How can an antibody grip a surface that mixes oily side chains, charges of both signs and exposed backbone? Covering the nonpolar parts is favorable, but each polar group that loses its water needs a new partner. That is the problem posed by this site on a GyrI-like domain-containing protein from Intrasporangiaceae. All structures and binding changes here are computed predictions, not laboratory observations.

The target: MAGIEYVVKSLPPVRLVQTTGRVAHLSELGPTIGPAFQRLTGGLARAGVHVGPESLAWYDGDADGTTWGVGYPTSLETVDVEGAEVGDLPACERALTVVHRGSMATIGDAWRGLGEAVAARGLTGYGPCREVYLETPMDDPEAWVTELQQPVS

The starting antibody Fv: VH: QVQLVQSGSELKKPGASVKVSCKASGYLSTDEAINWVRQAPGQGLEWMGWISTYKGKPTYAQGFTGRFVFSLDTSVSTAYLQISSLKAEDTAVYYCARGPDPLLFFSRVRLKNQVWGQGTTVTVSS VL: DIQMTQSPSTLSASVGDRVTITCRASQSIHNFLAWYQQKPGKAPKLLIYKASNLGSGVPSRFSGSGSGTEFTLTISSLQPDDFATYYCQQLKNLPWTFGQGTKLEIK

In silico complex, binder last:
């Protein structure tokens, strides 16, 4: 049986056309990000802004809550779409990564497993971490492929 | 404000078992953990491990991987510490403490609002 | 395991004094350090998290500093309520070890 494989990678800098926000509790992430991402995608389409097939979310936590963003890689310097902005994710020399195969309903299990793997290696996670949506077939959420990327030191 | 209330003192003989409860006054969020900490008489604090409020998975410190079992009943917002085959050296005060899930680096319950139970004294003597 | 060593083990001081308690880690823990206050018969109370941030409801006379392997807790003007035992705890690597404690006594 195949086990879960954790891979060490460097992460490139990424410029995003994105929407961002903040939540106090993890349970708010899905209900908040899903609608925000749909609004972003619709707004970009109406403005004729072309985006590729890959998208990502990023998360960065602090004592008061979690800051998040979701969007598409872009070469744009600015964007004139309500609720959208251009921002950059920093490069990272070392991240621990895992591929999650399944729906977003189980993504929390994958993040916790990744956290266990980081701890088992004597490493320390820091933000922002990335959730990269590699394959997202519309009518088959169990066939989704998502890479989780946790910067470590 | 959330409070943790622990069960009362226990006096036990060697070889017996004890189950300490730690009840939260409100709902336990899925991005939290309950830590267990031991303090033997006149000694310092010793971290025993934690249990995730998400699916109840425990993690134990090295010295606590045998006779010590953490569990969680989310329907009554209560964490439990069970100690089997009690020994005299298990005599201590046992604390529970609520804080953020340490495996979720991006998701936080506010660290500055950490909450401790009042402690449960377990005395093991013949 | 990361060893946490506190100094001094006992400190005598008077109301109004400025006191400093030190905590040293056996390896770098960056800023993943918490300080706790414990009074006899009571649960510990969080004072400082992430080396320098005040916990909820903690008076501003308490402060923390340091990074890497060496950390300090400072009480700028000691009050009667501050006589207690103080613990540091590292939160970088499992197990999350405590220091042995520093008892702050009235002189």
């Amino acid at each position: 049986m195949a086990g879960i494989e954790y891979v060490v990678k460097s992460l490139p800098p990424v410029r995003l056309v994105q929407t961002t926000g903040r939540v106090a509790h993890l349970s708010e992430l899905g209900p908040t990000i899903g609608p925000a991402f749909q609004r972003l995608t619709g707004g970009l389409a109406r403005a004729g802004v072309h985006v590729g097939p890959e998208s990502l979310a990023w998360y960065d936590g602090d004592a008061d809550g979690t800051t998040w963003g979701v969007g598409y890689p872009t070469s744009l310097e600015t964007v004139d779409v309500e609720g959208a902005e251009v921002g950059d994710l920093p490069a990272c020399e070392r991240a621990l990564t895992v591929v999650h195969r399944g729906s977003m309903a189980t993504i929390g299990d994958a993040w916790r497993g990744l956290g266990e793997a980081v701890a088992a290696r004597g490493l320390t996670g820091y933000g922002p971490c990335r959730e990269v949506y590699l394959e997202t077939p519309m009518d088959d959420p169990e066939a989704w492929v998502t890479e989780l990327q946790q910067p470590v030191s | 404000q959330v409070q943790l209330v622990q069960s009362g003192s226990e006096l036990k003989k060697p070889g017996a078992s004890v189950k300490v409860s730690c009840k939260a006054s409100g709902y336990l969020s899925t991005d939290e953990a309950i830590n267990w900490v031991r303090q033997a008489p006149g000694q310092g604090l010793e971290w025993m491990g934690w249990i995730s409020t998400y699916k109840g998975k425990p993690t134990y410190a090295q010295g606590f991987t045998g006779r010590f079992v953490f569990s969680l009943d989310t329907s009554v917002s209560t964490a439990y510490l069970q100690i089997s085959s009690l020994k005299a050296e298990d005599t201590a005060v046992y604390y529970c403490a609520r804080g953020p899930d340490p495996l979720l680096f991006f998701s936080r319950v506010r660290l500055k609002n950490q909450v401790w139970g009042q402690g449960t004294t377990v005395t093991v003597s013949s | 395991d990361i060893q946490m060593t506190q100094s001094p083990s006992t400190l005598s001081a008077s109301v109004g004094d400025r006191v400093t308690i030190t905590c040293r880690a056996s390896q770098s823990i960056h800023n993943f350090l918490a300080w706790y206050q414990q009074k006899p018969g009571k649960a510990p109370k969080l004072l400082i998290y992430k080396a320098s941030n005040l916990g909820s409801g903690v008076p501003s006379r308490f402060s923390g500093s340091g990074s890497g392997t060496e950390f300090t807790l400072t009480i700028s003007s000691l009050q009667p309520d501050d006589f207690a035992t103080y613990y540091c705890q590292q939160l970088k690597n499992l197990p999350w070890t405590f220091g042995q404690g520093t008892k702050l006594e009235i002189k």

Binder residues carry H: for the heavy chain or L: for the light chain, and target residues have no prefix. Numbering runs sequentially along each chain, not by an antibody scheme.

In the starting model, the third heavy-chain loop lays H:Leu103, H:Leu104, H:Phe105 and H:Phe106 across the target's helices and strands. Nearby, H:Lys55, H:Lys57 and H:Asp101 form salt bridges with Asp109, Glu116 and Arg112, respectively. Each mutant is built from, and compared with, the best design so far, called the working design.

## H:V109N and H:N113K

Would the mutant with H:V109N and H:N113K outcompete the starting design for the target? Yes, the prediction is that it would.

H:Val109 only grazes Ala63, whereas asparagine rests against Gly61 and Asp62 and hydrogen-bonds to the Gly61 backbone. An amide plausibly suits this exposed strand. H:Asn113 has no steady contact, and its lysine replacement just reaches Ala63 and Asp64.

Elsewhere, H:Phe106 gains a backbone hydrogen bond with Gly61 but stops packing against Thr66. The salt bridge from H:Lys112 to Asp64 and the hydrogen bond from L:Lys92 to Thr124 also go. Both replacements are carried forward, with their separate contributions unknown.

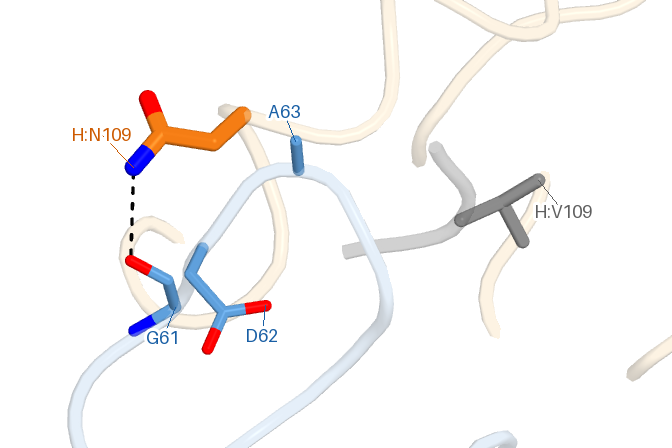
H:V109N beside Gly61, Asp62 and Ala63, with the old binder laid onto the new pose, the old side chain gray, the new one orange and target residues blue. In every panel, a dashed line is a polar contact in that particular model; the discussion ignores those that don't recur across predictions.

## H:K55V and H:L104K

Do H:K55V and H:L104K leave binding intact? No, they severely impair predicted binding.

Valine cannot keep the salt bridge from H:Lys55 to Asp109, and lysine brings a charge to where H:Leu104 lies against Leu26, Trp111 and Arg112. Lost attraction or repulsion from Arg112 could be responsible, but the mutant has no reliable modelled pose to inspect. The working design stays.

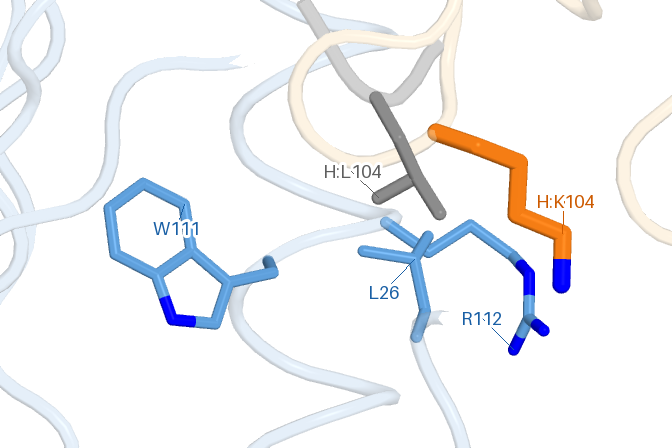
H:L104K with Leu26, Trp111 and Arg112.

## H:L103K and H:F105H

Is the antibody a worse binder after H:L103K and H:F105H? Yes, it is predicted to bind far worse.

In the working design, H:Leu103 covers Gly115 and Glu116, while H:Phe105 meets Val118, Thr124, Gly125 and Gln150. Both replacements are more polar and probably costlier to bury, although their contacts remain uncertain. Neither is kept.

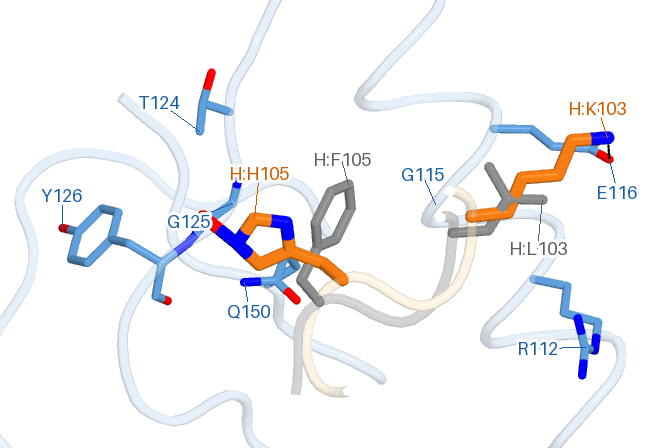
H:F105H and H:L103K near Gly115, Glu116, Thr124, Gly125 and Gln150.

## H:F105L and L:K92M

How do H:F105L and L:K92M affect the thermodynamic favorability of binding? It falls sharply in the calculation.

Leucine preserves the oiliness of H:Phe105 but lacks its flat ring. Methionine lacks the amino group of L:Lys92, a residue that hydrogen-bonds to the Gly122 backbone and touches Thr124. With no trustworthy pose, either loss could explain the result, and the pair is dropped.

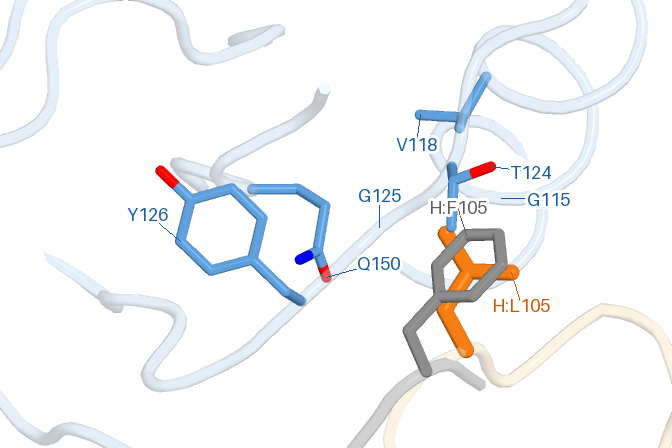
H:F105L among Val118, Thr124, Gly125 and Gln150.

## H:L104H and H:N109Q

Would the mutant with H:L104H and H:N109Q outcompete the working design? Plausibly not; they are predicted to be about evenly matched.

Histidine gives up the packing of H:Leu104 and only brushes Leu26. Glutamine stays against Asp62 but loses the bond to Gly61. Other contacts shift too: H:Ser52 and H:Tyr54 gain hydrogen bonds to Arg112 and the Asp109 backbone, while H:Thr30 and H:Asp31 lose theirs. The gains may offset the losses, so neither replaced side chain looks indispensable. The working design is unchanged.

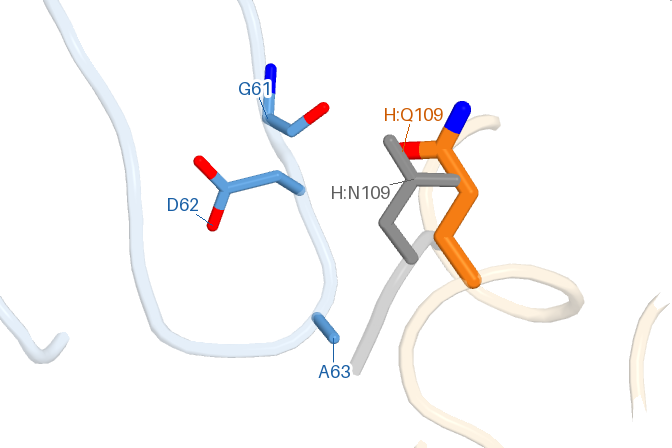
H:N109Q beside Gly61, Asp62 and Ala63.

## H:Y54H and H:F105L

Does binding remain intact with H:Y54H and H:F105L? No, it is expected to suffer greatly.

H:Tyr54 hydrogen-bonds to Asp109 and lies against it and Arg112, an arrangement the shorter histidine may not reproduce. The mutant cannot be placed confidently and is set aside. A second setback involving H:F105L casts suspicion on losing that ring, without isolating it.

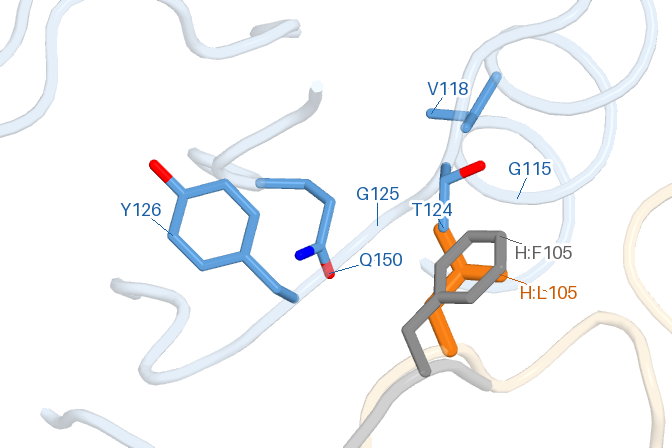
H:F105L with Gly115, Val118, Gly125 and Gln150.

## H:L104W and L:N93P

Is this a poorer binder after H:L104W and L:N93P? Yes, its computed binding is weaker.

Tryptophan keeps the contacts of H:Leu104 and adds Gly108, while proline loses the contact of L:Asn93 with Gly122. New packing appears at Ala63 and Asp64, but H:Leu103 leaves Gly115 and Glu116, and H:Thr30 loses its backbone bond to Arg112. The bulky ring may gain its place at its neighbors' expense. Neither replacement is retained.

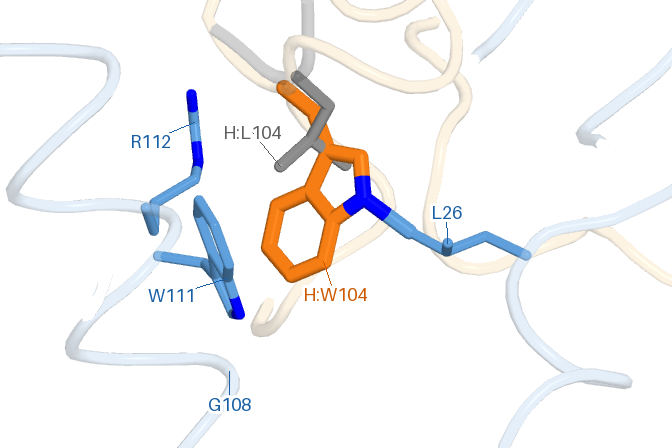
H:L104W among Leu26, Gly108, Trp111 and Arg112.

## H:S107L and L:K92R

What happens to the thermodynamic favorability of binding with H:S107L and L:K92R? It is predicted to rise greatly.

H:Ser107 hardly reaches Leu26, whereas leucine packs against it, pairing two nonpolar side chains. L:Arg92 keeps the lysine's contacts with Gly122 and Thr124, adds a hydrogen bond to the Ser153 backbone and leans on Leu123. Arginine's broad guanidinium group is well suited to bridging backbone oxygens.

Meanwhile, H:Tyr54 gains a bond to the Asp109 backbone, H:Lys112 meets Ala63, and H:Phe106 trades Trp111 for Thr66. Either replacement or both may drive the gain, and both enter the working design.

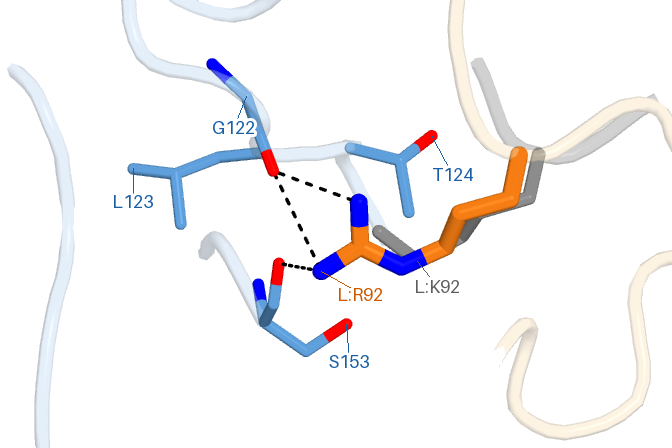
L:K92R beside Gly122, Leu123, Thr124 and Ser153.

## H:Y54F and H:R110G

Would the mutant with H:Y54F and H:R110G beat the working design to the target? No, it is expected to lose by a wide margin.

Without the hydroxyl, H:Phe54 loses the tyrosine's hydrogen bonding to Asp109 and touches only Arg112. H:Arg110 bonds to Thr66 and the Ala24 backbone, whereas glycine merely skims Asp62 and Ala63. The links from H:Arg108 to Gly125 and from H:Lys113 to Asp64 also vanish, perhaps because glycine loosens the loop. The pair is discarded.

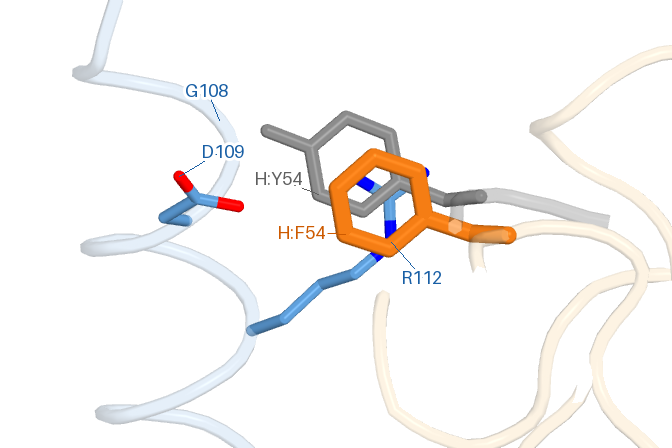
H:Y54F with Gly108, Asp109 and Arg112.

## H:D31Y and H:F106W

Do H:D31Y and H:F106W preserve binding? No, modelled binding is badly impaired.

H:Asp31 touches Leu26 and hydrogen-bonds to its backbone, and H:Phe106 nestles among Leu26, Tyr59, Asp60, Thr66 and Cys129. Larger side chains may not fit either spot, though no dependable pose emerges to confirm this. The working design stands.

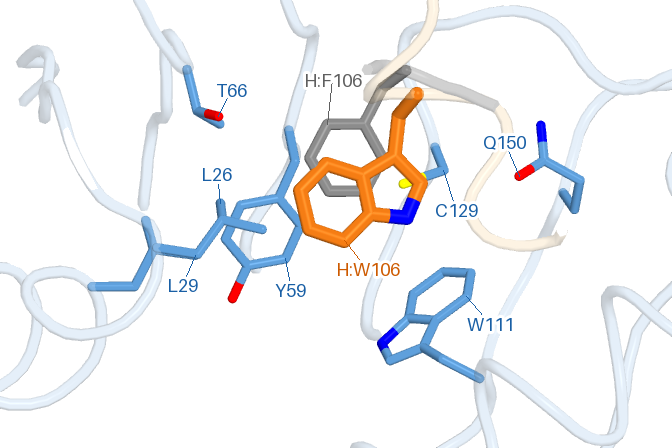
H:F106W among Leu26, Tyr59, Thr66, Trp111 and Cys129.

## H:Y54I and H:N109R

Does the antibody bind less well after H:Y54I and H:N109R? Yes, far less well, according to the prediction.

Isoleucine offers neither the ring nor the hydroxyl that H:Tyr54 presents around Asp109. Arginine might attract Asp62, but could be too long for the place H:Asn109 occupies beside Gly61. The new geometry is unresolved, and neither replacement is kept.

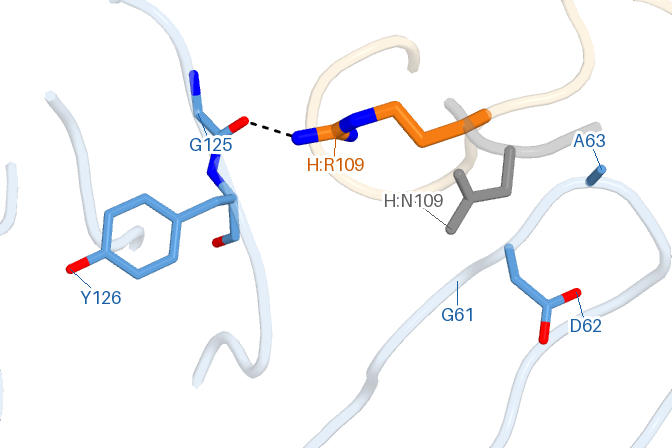
H:N109R near Gly61, Asp62, Ala63, Gly125 and Tyr126.

## H:F106Y and H:R110I

How does the favorability of binding respond to H:F106Y and H:R110I? It is computed to drop steeply.

Tyrosine adds a hydroxyl that may find no partner in the niche of H:Phe106, and isoleucine's side chain cannot hydrogen-bond to Ala24 or Thr66. Both explanations are inferences, since the mutant has no convincing pose. It goes no further.

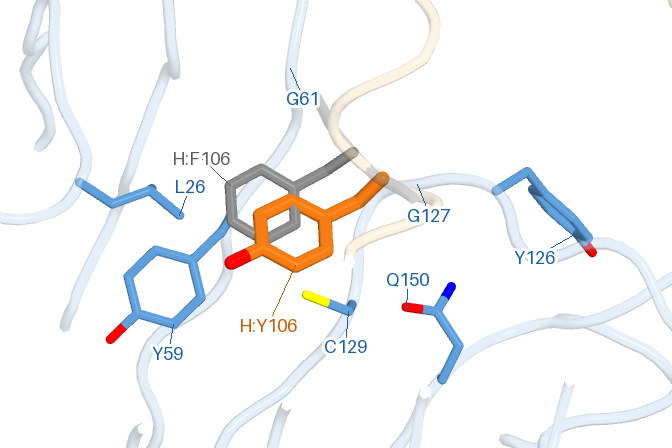
H:F106Y with Leu26, Tyr59, Gly61 and Cys129.

## H:D31R and H:L107F

Would the mutant with H:D31R and H:L107F outcompete the working design? No, it is predicted to fall far behind.

H:Asp31 and H:Leu107 both contact Leu26. Arginine reverses a charge near Arg112, and phenylalanine may crowd Leu26, but the pose is too uncertain to tell which matters. Both original residues stay.

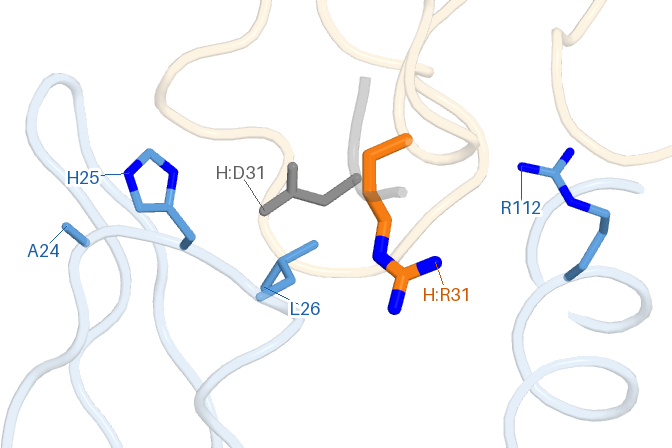
H:D31R near Ala24, His25, Leu26 and Arg112.

## H:D101L and H:F105I

Is binding left intact by H:D101L and H:F105I? No, the calculation has it greatly weakened.

Leucine cannot form the salt bridge from H:Asp101 to Arg112. Branched isoleucine probably fits less well than a flat ring against Gly115, Val118, Gly125 and Gln150. No reliable pose results, and the pair is rejected.

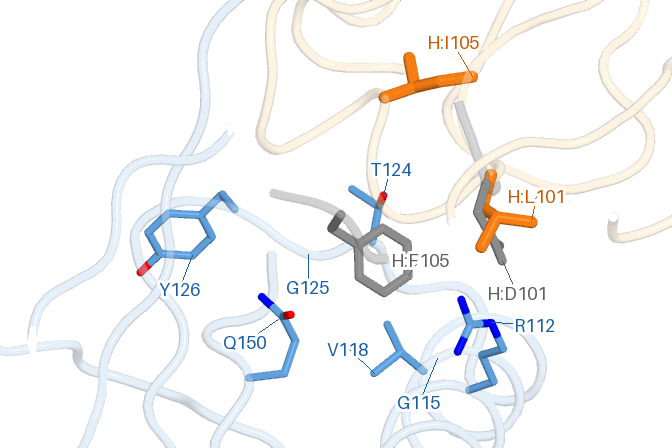
H:F105I and H:D101L, laid onto the earlier design's pose, with Arg112, Gly115, Val118, Gly125 and Gln150.

## The resulting design

The best design overall combines H:S107L, H:V109N, H:N113K and L:K92R. It is predicted to bind far better than the start, with a confidently modelled interface.

Its sequence: VH: QVQLVQSGSELKKPGASVKVSCKASGYLSTDEAINWVRQAPGQGLEWMGWISTYKGKPTYAQGFTGRFVFSLDTSVSTAYLQISSLKAEDTAVYYCARGPDPLLFFLRNRLKKQVWGQGTTVTVSS VL: DIQMTQSPSTLSASVGDRVTITCRASQSIHNFLAWYQQKPGKAPKLLIYKASNLGSGVPSRFSGSGSGTEFTLTISSLQPDDFATYYCQQLRNLPWTFGQGTKLEIK

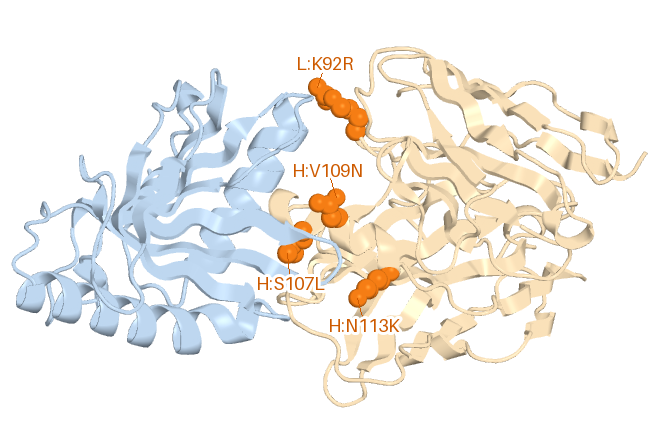
The whole complex, with the target pale blue, the binder pale orange and side chains that differ from the start as orange spheres.

What does this target want from a binder? Because replacements come in pairs, preferences at single positions are inferred. The predictions favor a nonpolar center, with phenylalanines at H:105 and H:106 flanked by leucines at H:103 and H:107. Leucine also suits H:104, although histidine is tolerated there alongside H:N109Q.

Around that center, they favor matched polar partners: H:Tyr54 and H:Lys55 for Asp109, H:Asp101 for Arg112, and H:Lys113 for Asp64. Exposed target backbone is served by H:Asp31, an amide at H:109, and arginines at H:110 and L:92.

They disfavor designs that put lysine in the nonpolar center, enlarge its leucines or H:Phe106, replace H:Phe105 or H:Tyr54, or strip salt bridges and hydrogen bonds from the rim without compensation.